The target is a thiol:disulfide interchange protein from Burkholderiales, with the sequence: MLLAAVLAVAALGGCSRSGSGDAADGQRSAAAAPAVSPEAAYGLAAGGSGVQVGQLMAANTVYVFFDPQCPHCASLWQASKPLLGKLKMVWVPVELMGAESGKLGAAILASPQPVEALERHESLVSQRAPLTAPPADEGARAKIAANTELFGKLGAESVPTLYFRHAKSGQYGSHSGTVSTEQLKAMVGL

The starting design is a 65-residue minibinder: NDDEPLTDEDVEREARRNYPDLFETERGYREFLRIRRFKDYFDSPSEFRRWFERQYEEWRRRYGR

Co-folded model of the target and the binder:
């Protein structure tokens, strides 16, 4: 009796329960949204506000959710660059690693030259240089908040996360973590 | 020993030693959990520790005793 009451309270608090408890489940990640289908995820990812780079006439887009403080996101940027002559990407900044991420992402989105701002930012991260952000534009901050909410709706838990459609098979997919140039080519069908 | 990844236990032990006030409130403990989540996002434990220190300094400015 005593342990059951205590466990029920602890299970309720366990990371967020929508279908929690064994009739209604305990501490499995019940508050985490179920994964959407790959095609639905791709469609949702297209709603993010990001920086378009690469071949803008390409039939398919790779959506990359990233955090401006994340070194592995900078690795992905470097791996992507050789493919931008044939690949279209949209780099969607989120605020995952802390408030400075939102300020940095907003500065990139608000830049009059967002592609150059993204390149410079990711170069600084790769060099382990200090990162600073100018005062944030309110509109750009709202886009970061919306992107971060979208990231959660997608069920994504880490950055970078990619959503893509294979150019030859038409299959939709996603990937968490950085990849090499050759892995990215294979994933997108180049 | 930058070549060995930090475990969650390593991070908590070091944080309790270096930043004990972080563990005195629920708000501080939530901040610790958020920071620990990213321990493997850096190329080395030293980079993570420097980033952790910056997160703690910001937290202390806003919420510190």
């Amino acid at each position: 009796m005593l342990l059951a009451a205590v466990l029920a309270v602890a299970a309720l608090g366990g990371c967020s329960r929508s279908g929690s408890g064994d009739a209604a489940d305990g501490q499995r990640s019940a508050a985490a949204a179920p994964a959407v289908s790959p095609e639905a995820a791709y469609g949702l990812a297209a709603g993010g506000s990001g920086v378009q780079v690469g071949q803008l006439m390409a039939a398919n887009t790779v959506y990359v959710f990233f955090d401006p403080q994340c070194p592995h996101c900078a690795s992905l940027w470097q791996a992507s660059k050789p493919l931008l002559g044939k690949l279209k990407m949209v780099w969607v900044p989120v605020e995952l690693m802390g408030a400075e991420s939102g300020k940095l992402g907003a500065a990139i989105l608000a830049s009059p030259q967002p592609v150059e701002a993204l390149e410079r930012h990711e170069s600084l991260v790769s060099q382990r240089a200090p990162l600073t952000a100018p005062p944030a534009d309110e509109g750009a901050r709202a886009k970061i908040a919306a992107n971060t909410e979208l990231f959660g709706k997608l069920g994504a838990e880490s950055v970078p996360t990619l959503y893509f459609r294979h150019a030859k098979s038409g299959q939709y997919g996603s990937h968490s973590g950085t990849v090499s140039t050759e892995q990215l080519k294979a994933m997108v069908g180049l | 020993n930058d070549d060995e990844p930090l475990t969650d236990e390593d991070v908590e032990r070091e944080a309790r030693r270096n930043y004990p006030d972080l563990f005195e409130t629920e708000r501080g403990y939530r901040e610790f959990l958020r920071i620990r989540r990213f321990k493997d996002y850096f190329d080395s434990p030293s980079e993570f520790r420097r980033w952790f220190e910056r997160q703690y300094e910001e937290w202390r400015r806003r919420y510190g005793r």

The site consists largely of loops. Binder Phe38, Tyr41, Phe42 and Trp51 gather around target Met97, while binder Asp43 and Glu47 form salt bridges with target Arg128. Binder Arg34, Arg37 and Tyr41 hydrogen-bond to the target backbone at Met97, Glu157 and Val159, respectively. Throughout, residues numbered above 65 belong to the target and the rest to the binder. All structures and binding effects here are computed predictions, not experimental measurements.

The first trial changes Ser44 to Phe, which seems to help predicted binding. Serine at this loop position has no lasting contact with the target, whereas the ring just grazes target Arg128. So light a contact does not fully explain the gain. Phe44 is carried forward into the running best.

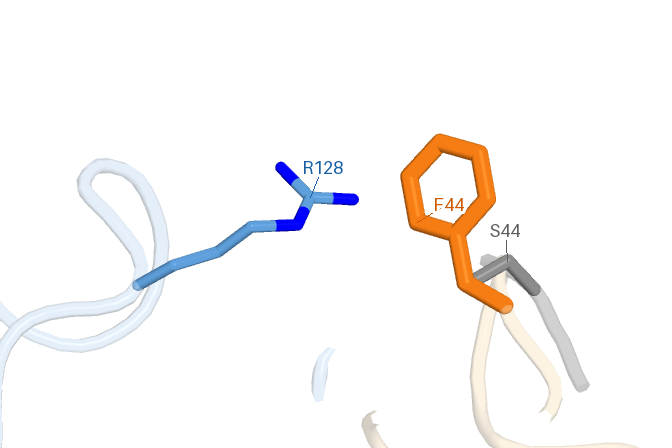
Ser44 to Phe beside target Arg128, with the old side chain in gray, the new one in orange and the target residue in blue. Dashes in these pictures mark polar contacts in a single prediction; the text goes by what most predictions agree on, which may be fewer bonds.

Swapped into the running best, Glu47 to Ala does not appreciably alter modelled binding. This helix 4 position loses its packing and salt bridge with target Arg128, the pose shifts, and the Asp43 bridge also goes. These ion pairs apparently contribute little net energy, perhaps because water competes for the charges. Glu47 stays.

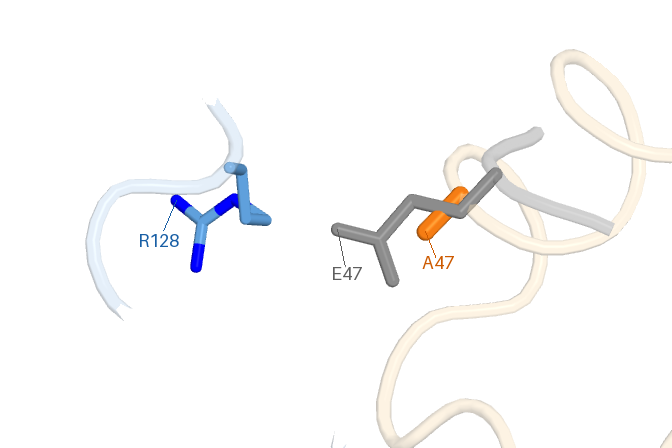
Glu47 to Ala, with target Arg128.

Predicted affinity after Phe44 to Tyr stands about level with that of the running best. Tyrosine rests more fully against target Arg128, and binder Arg54 gains a hydrogen bond to target Gln69, but neither brings a clear benefit. Phe44 is retained.

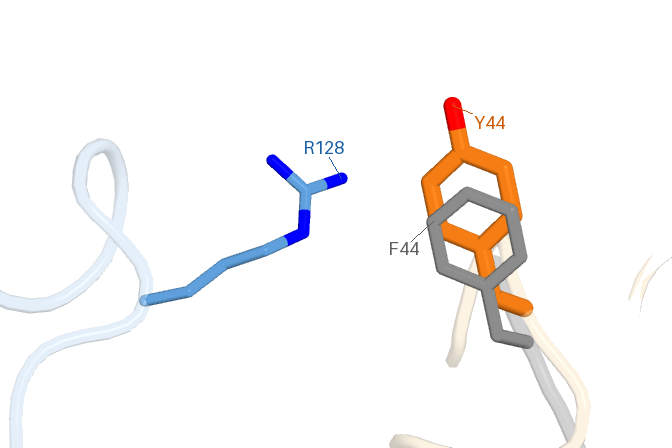
Phe44 to Tyr, with target Arg128.

When Tyr41 to Ile is introduced, computed binding is weakened. From helix 3, isoleucine still packs against target Cys70 and Met97, but it cannot make tyrosine's hydrogen bond to the Val159 backbone. The loss of the hydroxyl, the ring or both could be responsible. Tyr41 stays.

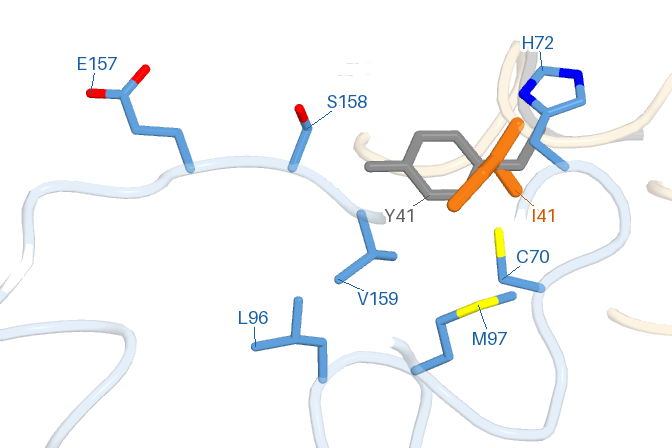
Tyr41 to Ile, among target residues including Cys70, Met97 and Val159.

If Trp51 were changed to Leu, binding would be expected to suffer. The indole, on helix 4, hydrogen-bonds to target Gln69 and lies against Met97, while the smaller leucine only brushes them. The pose shifts, and Arg34, Arg37 and Asp43 lose their polar links to the target. New hydrogen bonds from Arg54 and Gln55 apparently do not compensate, and Trp51 is kept.

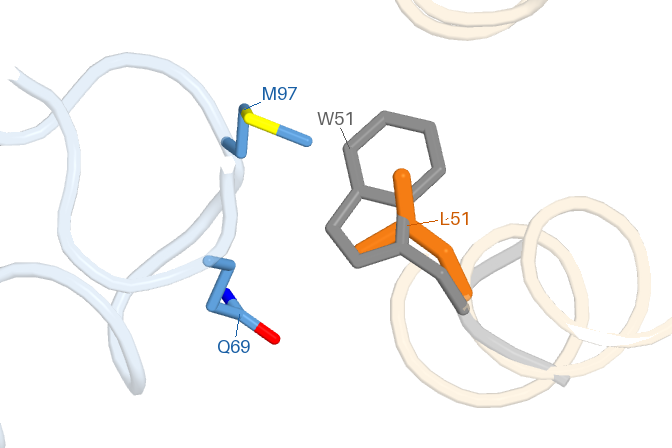
Trp51 to Leu near target Gln69 and Met97, with the old binder laid onto the new pose.

Applied to the running best, Phe32 to Tyr is predicted to be roughly binding-neutral. Neither ring makes steady contact with the target from this position in helix 3, so the added hydroxyl has no partner across the interface. Phe32 remains.

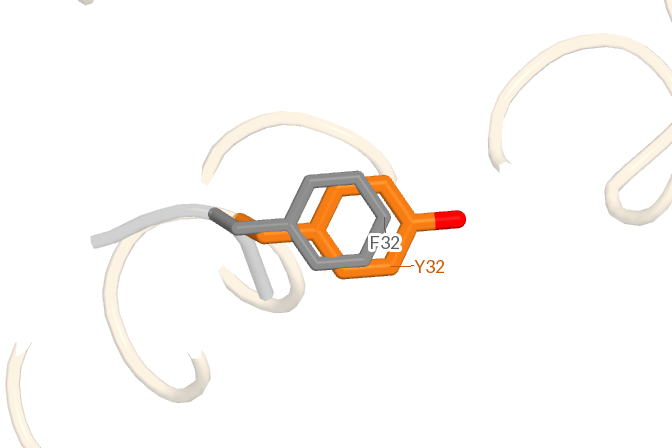
Phe32 to Tyr, with no target residue close enough to be drawn.

The mutation Glu47 to Gln seems not to matter for predicted binding. The amide still lies against target Arg128, but the salt bridges from positions 47 and 43 both disappear. As with alanine, the glutamate's charge appears dispensable. The running best is unchanged.

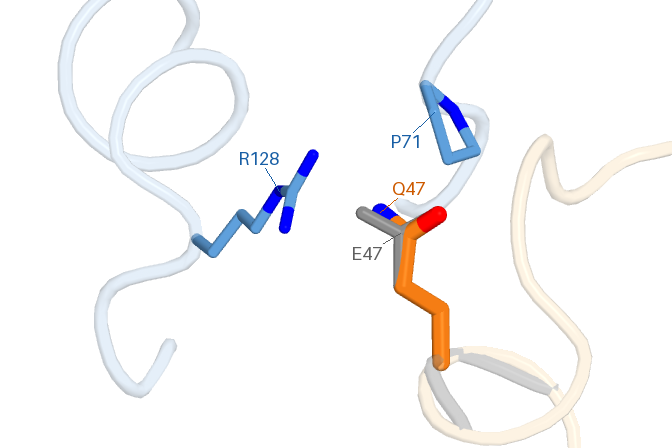
Glu47 to Gln near target Pro71 and Arg128, with the old binder laid onto the new pose.

Swapping Phe38 to Met impairs modelled binding. Both side chains reach from helix 3 to target Leu96 and Met97. With methionine, however, Arg34 and Arg37 lose their hydrogen bonds to the target backbone, although Trp51 gains one. The rigid ring may seat the helix better than a flexible chain does, and Phe38 is kept.

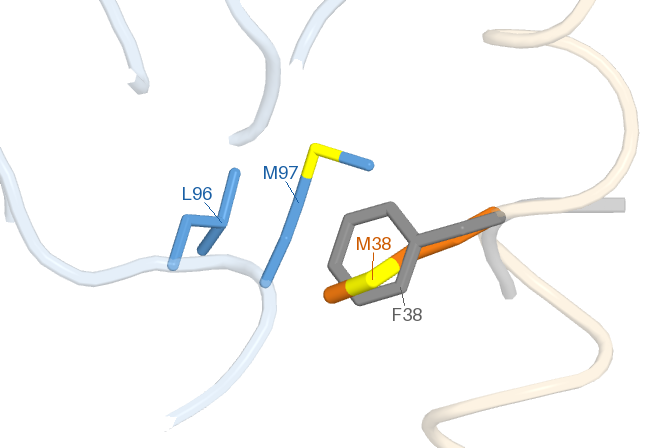
Phe38 to Met, with target Leu96 and Met97.

Computed affinity after Tyr41 to Phe stands below that of the running best. The ring now contacts target Leu96, Met97, Ser158 and Val159, and Arg54 gains a bond to Gln69, but the Cys70 contact and the hydrogen bond to the Val159 backbone are gone. Taken with the isoleucine result, this suggests that hydrophobic bulk cannot stand in for the hydroxyl. Tyr41 stays.

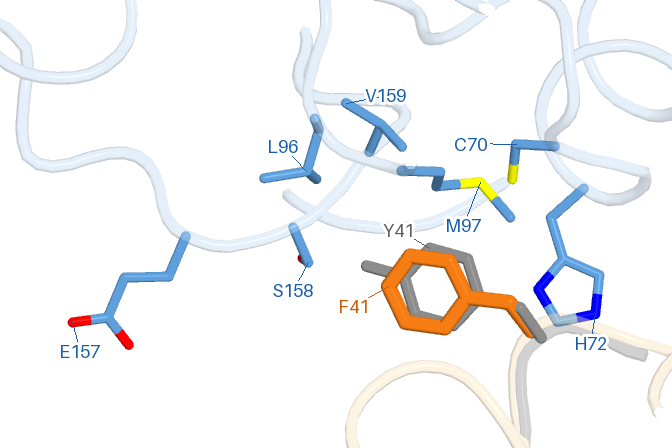
Tyr41 to Phe, among target residues including Cys70, Leu96, Met97, Ser158 and Val159.

When Asp43 to Tyr is introduced, predicted binding is improved. This loop residue gives up its salt bridge with target Arg128 to lie against Pro71 and His72 and hydrogen-bond to His72 and Ser75. The backbones of binder Asp40 and Tyr41 also bond to His72, and Arg54 bonds to Gln69. Tyrosine plausibly suits this target helix because it offers a flat face to the proline and histidine rings along with a polar tip. Tyr43 joins Phe44 in the running best.

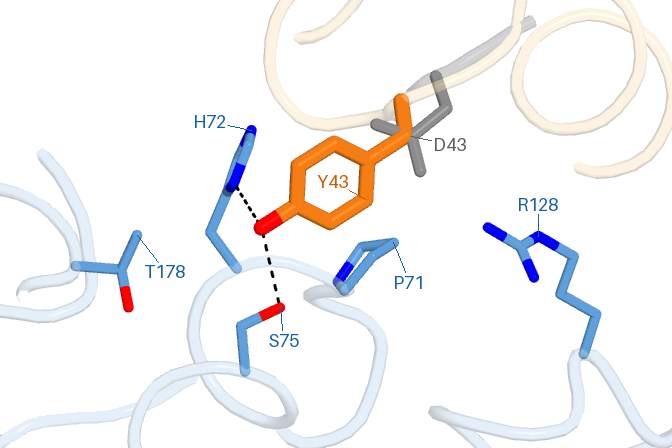
Asp43 to Tyr, with target Pro71, His72, Ser75, Arg128 and Thr178.

If Gln55 were changed to Val, binding would be compromised, according to the prediction. Glutamine, on helix 4, lightly touches target Gln69, Met97, Gly98 and Glu100, while valine reaches only Met97. Nearby Arg54 loses its hydrogen bond to Gln69 and its salt bridge with Glu100. A short, branched, nonpolar residue may suit neither this polar edge nor the helix, and Gln55 is retained.

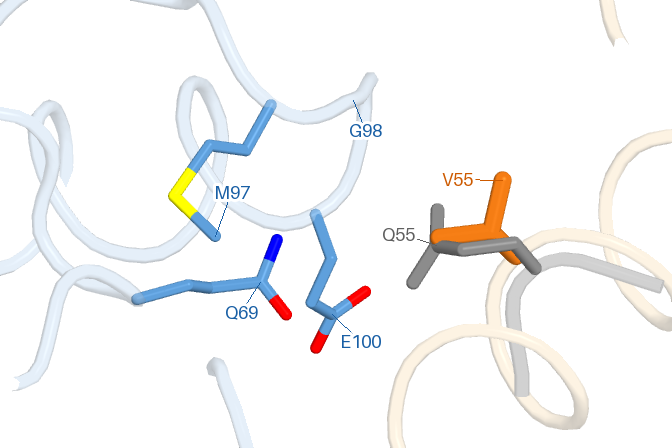
Gln55 to Val, with target Gln69, Met97, Gly98 and Glu100.

Applied to the running best, Trp51 to Asn strongly disfavors modelled binding. Asparagine bonds to the backbone of target Met97 but gives up the indole's packing there and its bond to Gln69. The pose shifts and, although some new contacts form, Arg34 and Arg37 lose their original backbone partners. Both smaller replacements move the binder, which suggests that the large ring fixes its position. Trp51 stays.

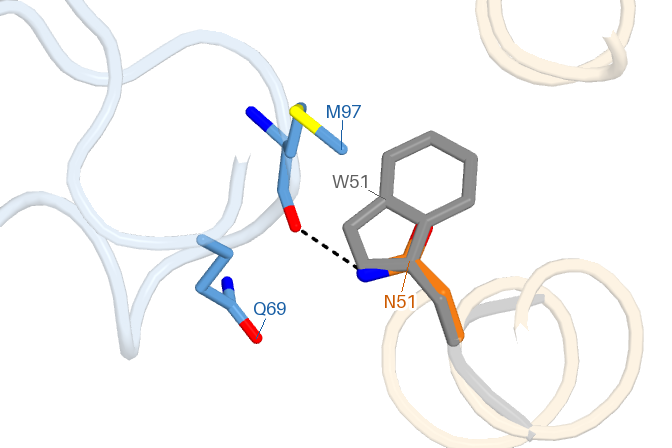
Trp51 to Asn near target Gln69 and Met97, with the old binder laid onto the new pose.

The mutation Glu47 to Asp seems to help computed binding. The shorter acid keeps the salt bridge with target Arg128 without packing against it. Binder Asp2 gains a bridge to the same arginine, and the bond from Tyr41 to the Val159 backbone, which had lapsed in the running best, returns. Since removing the charge earlier cost little, the gain probably reflects geometry more than charge alone. Asp47 is carried forward.

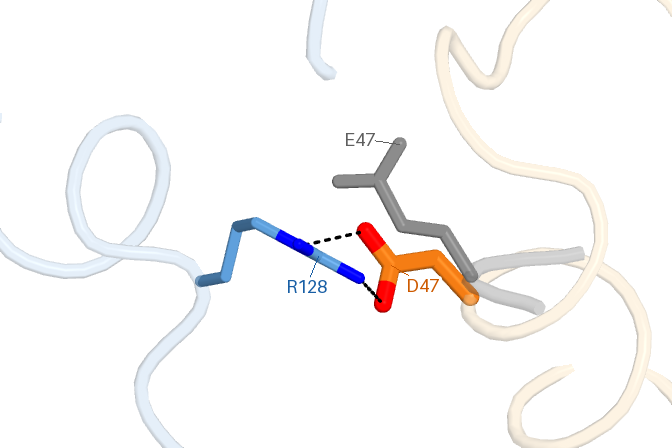
Glu47 to Asp, with target Arg128.

Swapped into this updated running best, Phe44 to Tyr makes no real difference to predicted binding. Both rings now rest against target Arg128, and the hydroxyl adds no new contact. Phe44 stays.

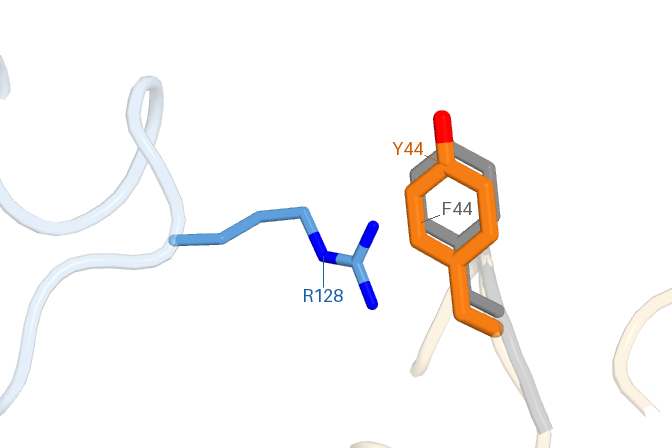
Phe44 to Tyr, beside target Arg128.

Modelled affinity after Phe42 to Gly stands far below that of the running best. Phenylalanine spans target Pro71 and Met97 from the binder's loop, and with glycine the binder cannot be placed reliably on the target. No new contacts can therefore be described, but lost hydrophobic surface and a looser loop are likely causes. Phe42 is kept.

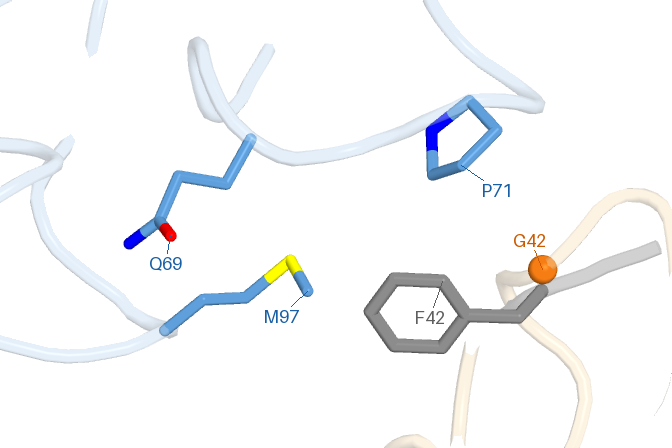
Phe42 to Gly, with target Gln69, Pro71 and Met97.

When Arg50 to Met is introduced, computed binding is left essentially unchanged. The helix 4 arginine holds a positive charge near target Arg128, while methionine makes no persistent contact. Any repulsion seems mild, perhaps offset by the nearby acids. Arg50 remains.

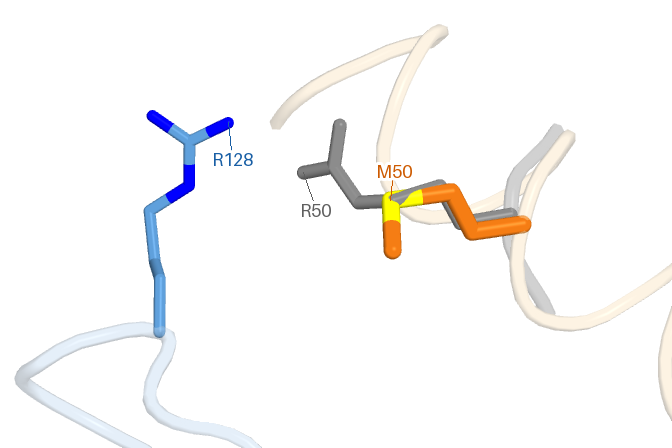
Arg50 to Met, with target Arg128.

If Phe44 were changed to Asp, binding would be expected to weaken. Aspartate keeps contact with target Arg128 and adds a salt bridge, but that arginine loses its bridge to Asp2 and a hydrogen bond to Ser46. Another acid may simply displace existing partners, where a ring can lie alongside them. Phe44 is retained.

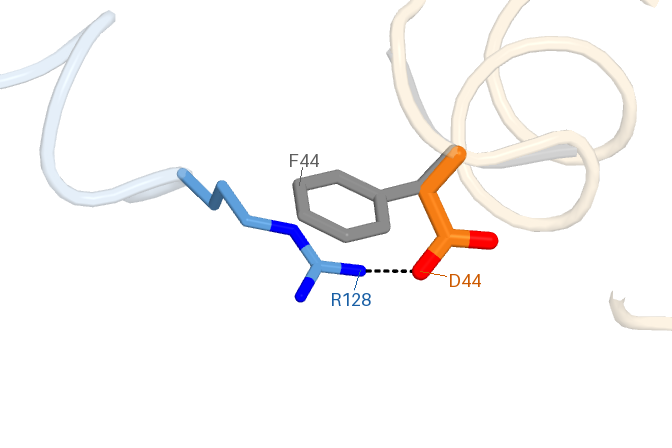
Phe44 to Asp, with target Arg128.

Applied to the running best, Asp47 to Tyr strongly disfavors predicted binding. Tyrosine replaces the salt bridge to target Arg128 with packing and a hydrogen bond. Meanwhile, Ser46 loses its bond to Arg128, Arg54 its bond to Gln69, and Tyr41 its contact with Ser158. Alanine and glutamine were tolerated here in an earlier design, so the ring's bulk probably adds to any cost of losing the charge. Asp47 stays.

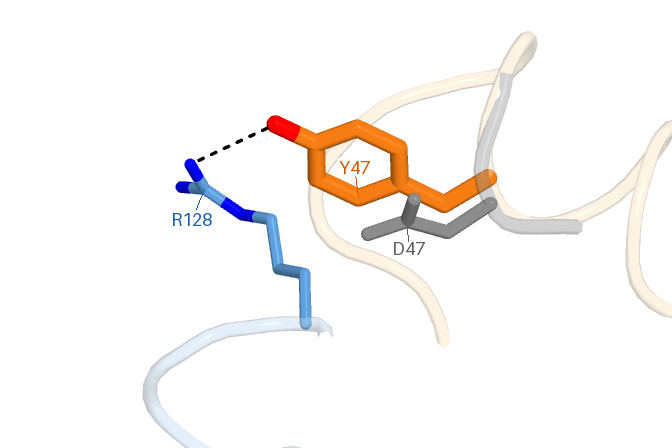
Asp47 to Tyr, with target Arg128.

The best design overall combines Ser44 to Phe, Asp43 to Tyr and Glu47 to Asp. It is predicted to bind far better than the starting design, with a confidently modelled interface. Its sequence is: NDDEPLTDEDVEREARRNYPDLFETERGYREFLRIRRFKDYFYFPSDFRRWFERQYEEWRRRYGR

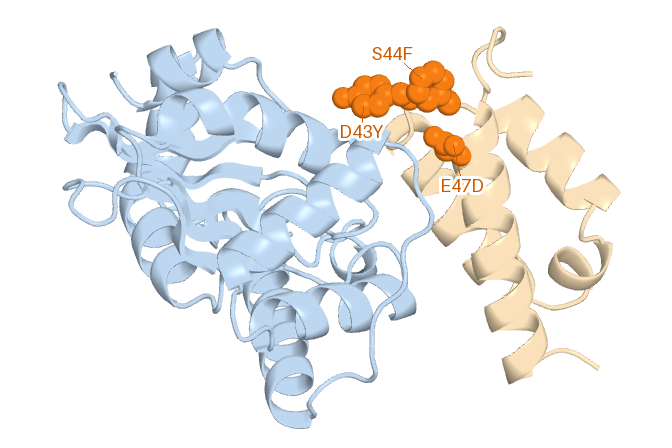
The whole final complex, with the target in pale blue, the binder in pale orange and the side chains that differ from the start as orange spheres.

Against this target, the predictions favor an aromatic cluster around Met97: phenylalanines at binder positions 38 and 42, a tyrosine at 41 whose hydroxyl can reach the Val159 backbone, and a tryptophan at 51 that also bonds to Gln69. Around the cluster, Arg34 and Arg37 hold the target backbone, while Arg54 and Gln55 meet the polar edge at Gln69 and Glu100. Tyrosine is favored at 43, against target Pro71, His72 and Ser75, and target Arg128 is best served by an aromatic ring at 44 and a short acid at 47. Positions 32 and 50 tolerate the one mutation tried at each. The predictions argue against shrinking the cluster's side chains, removing the Tyr41 hydroxyl, or placing valine at 55, aspartate at 44 or a bulky ring at 47.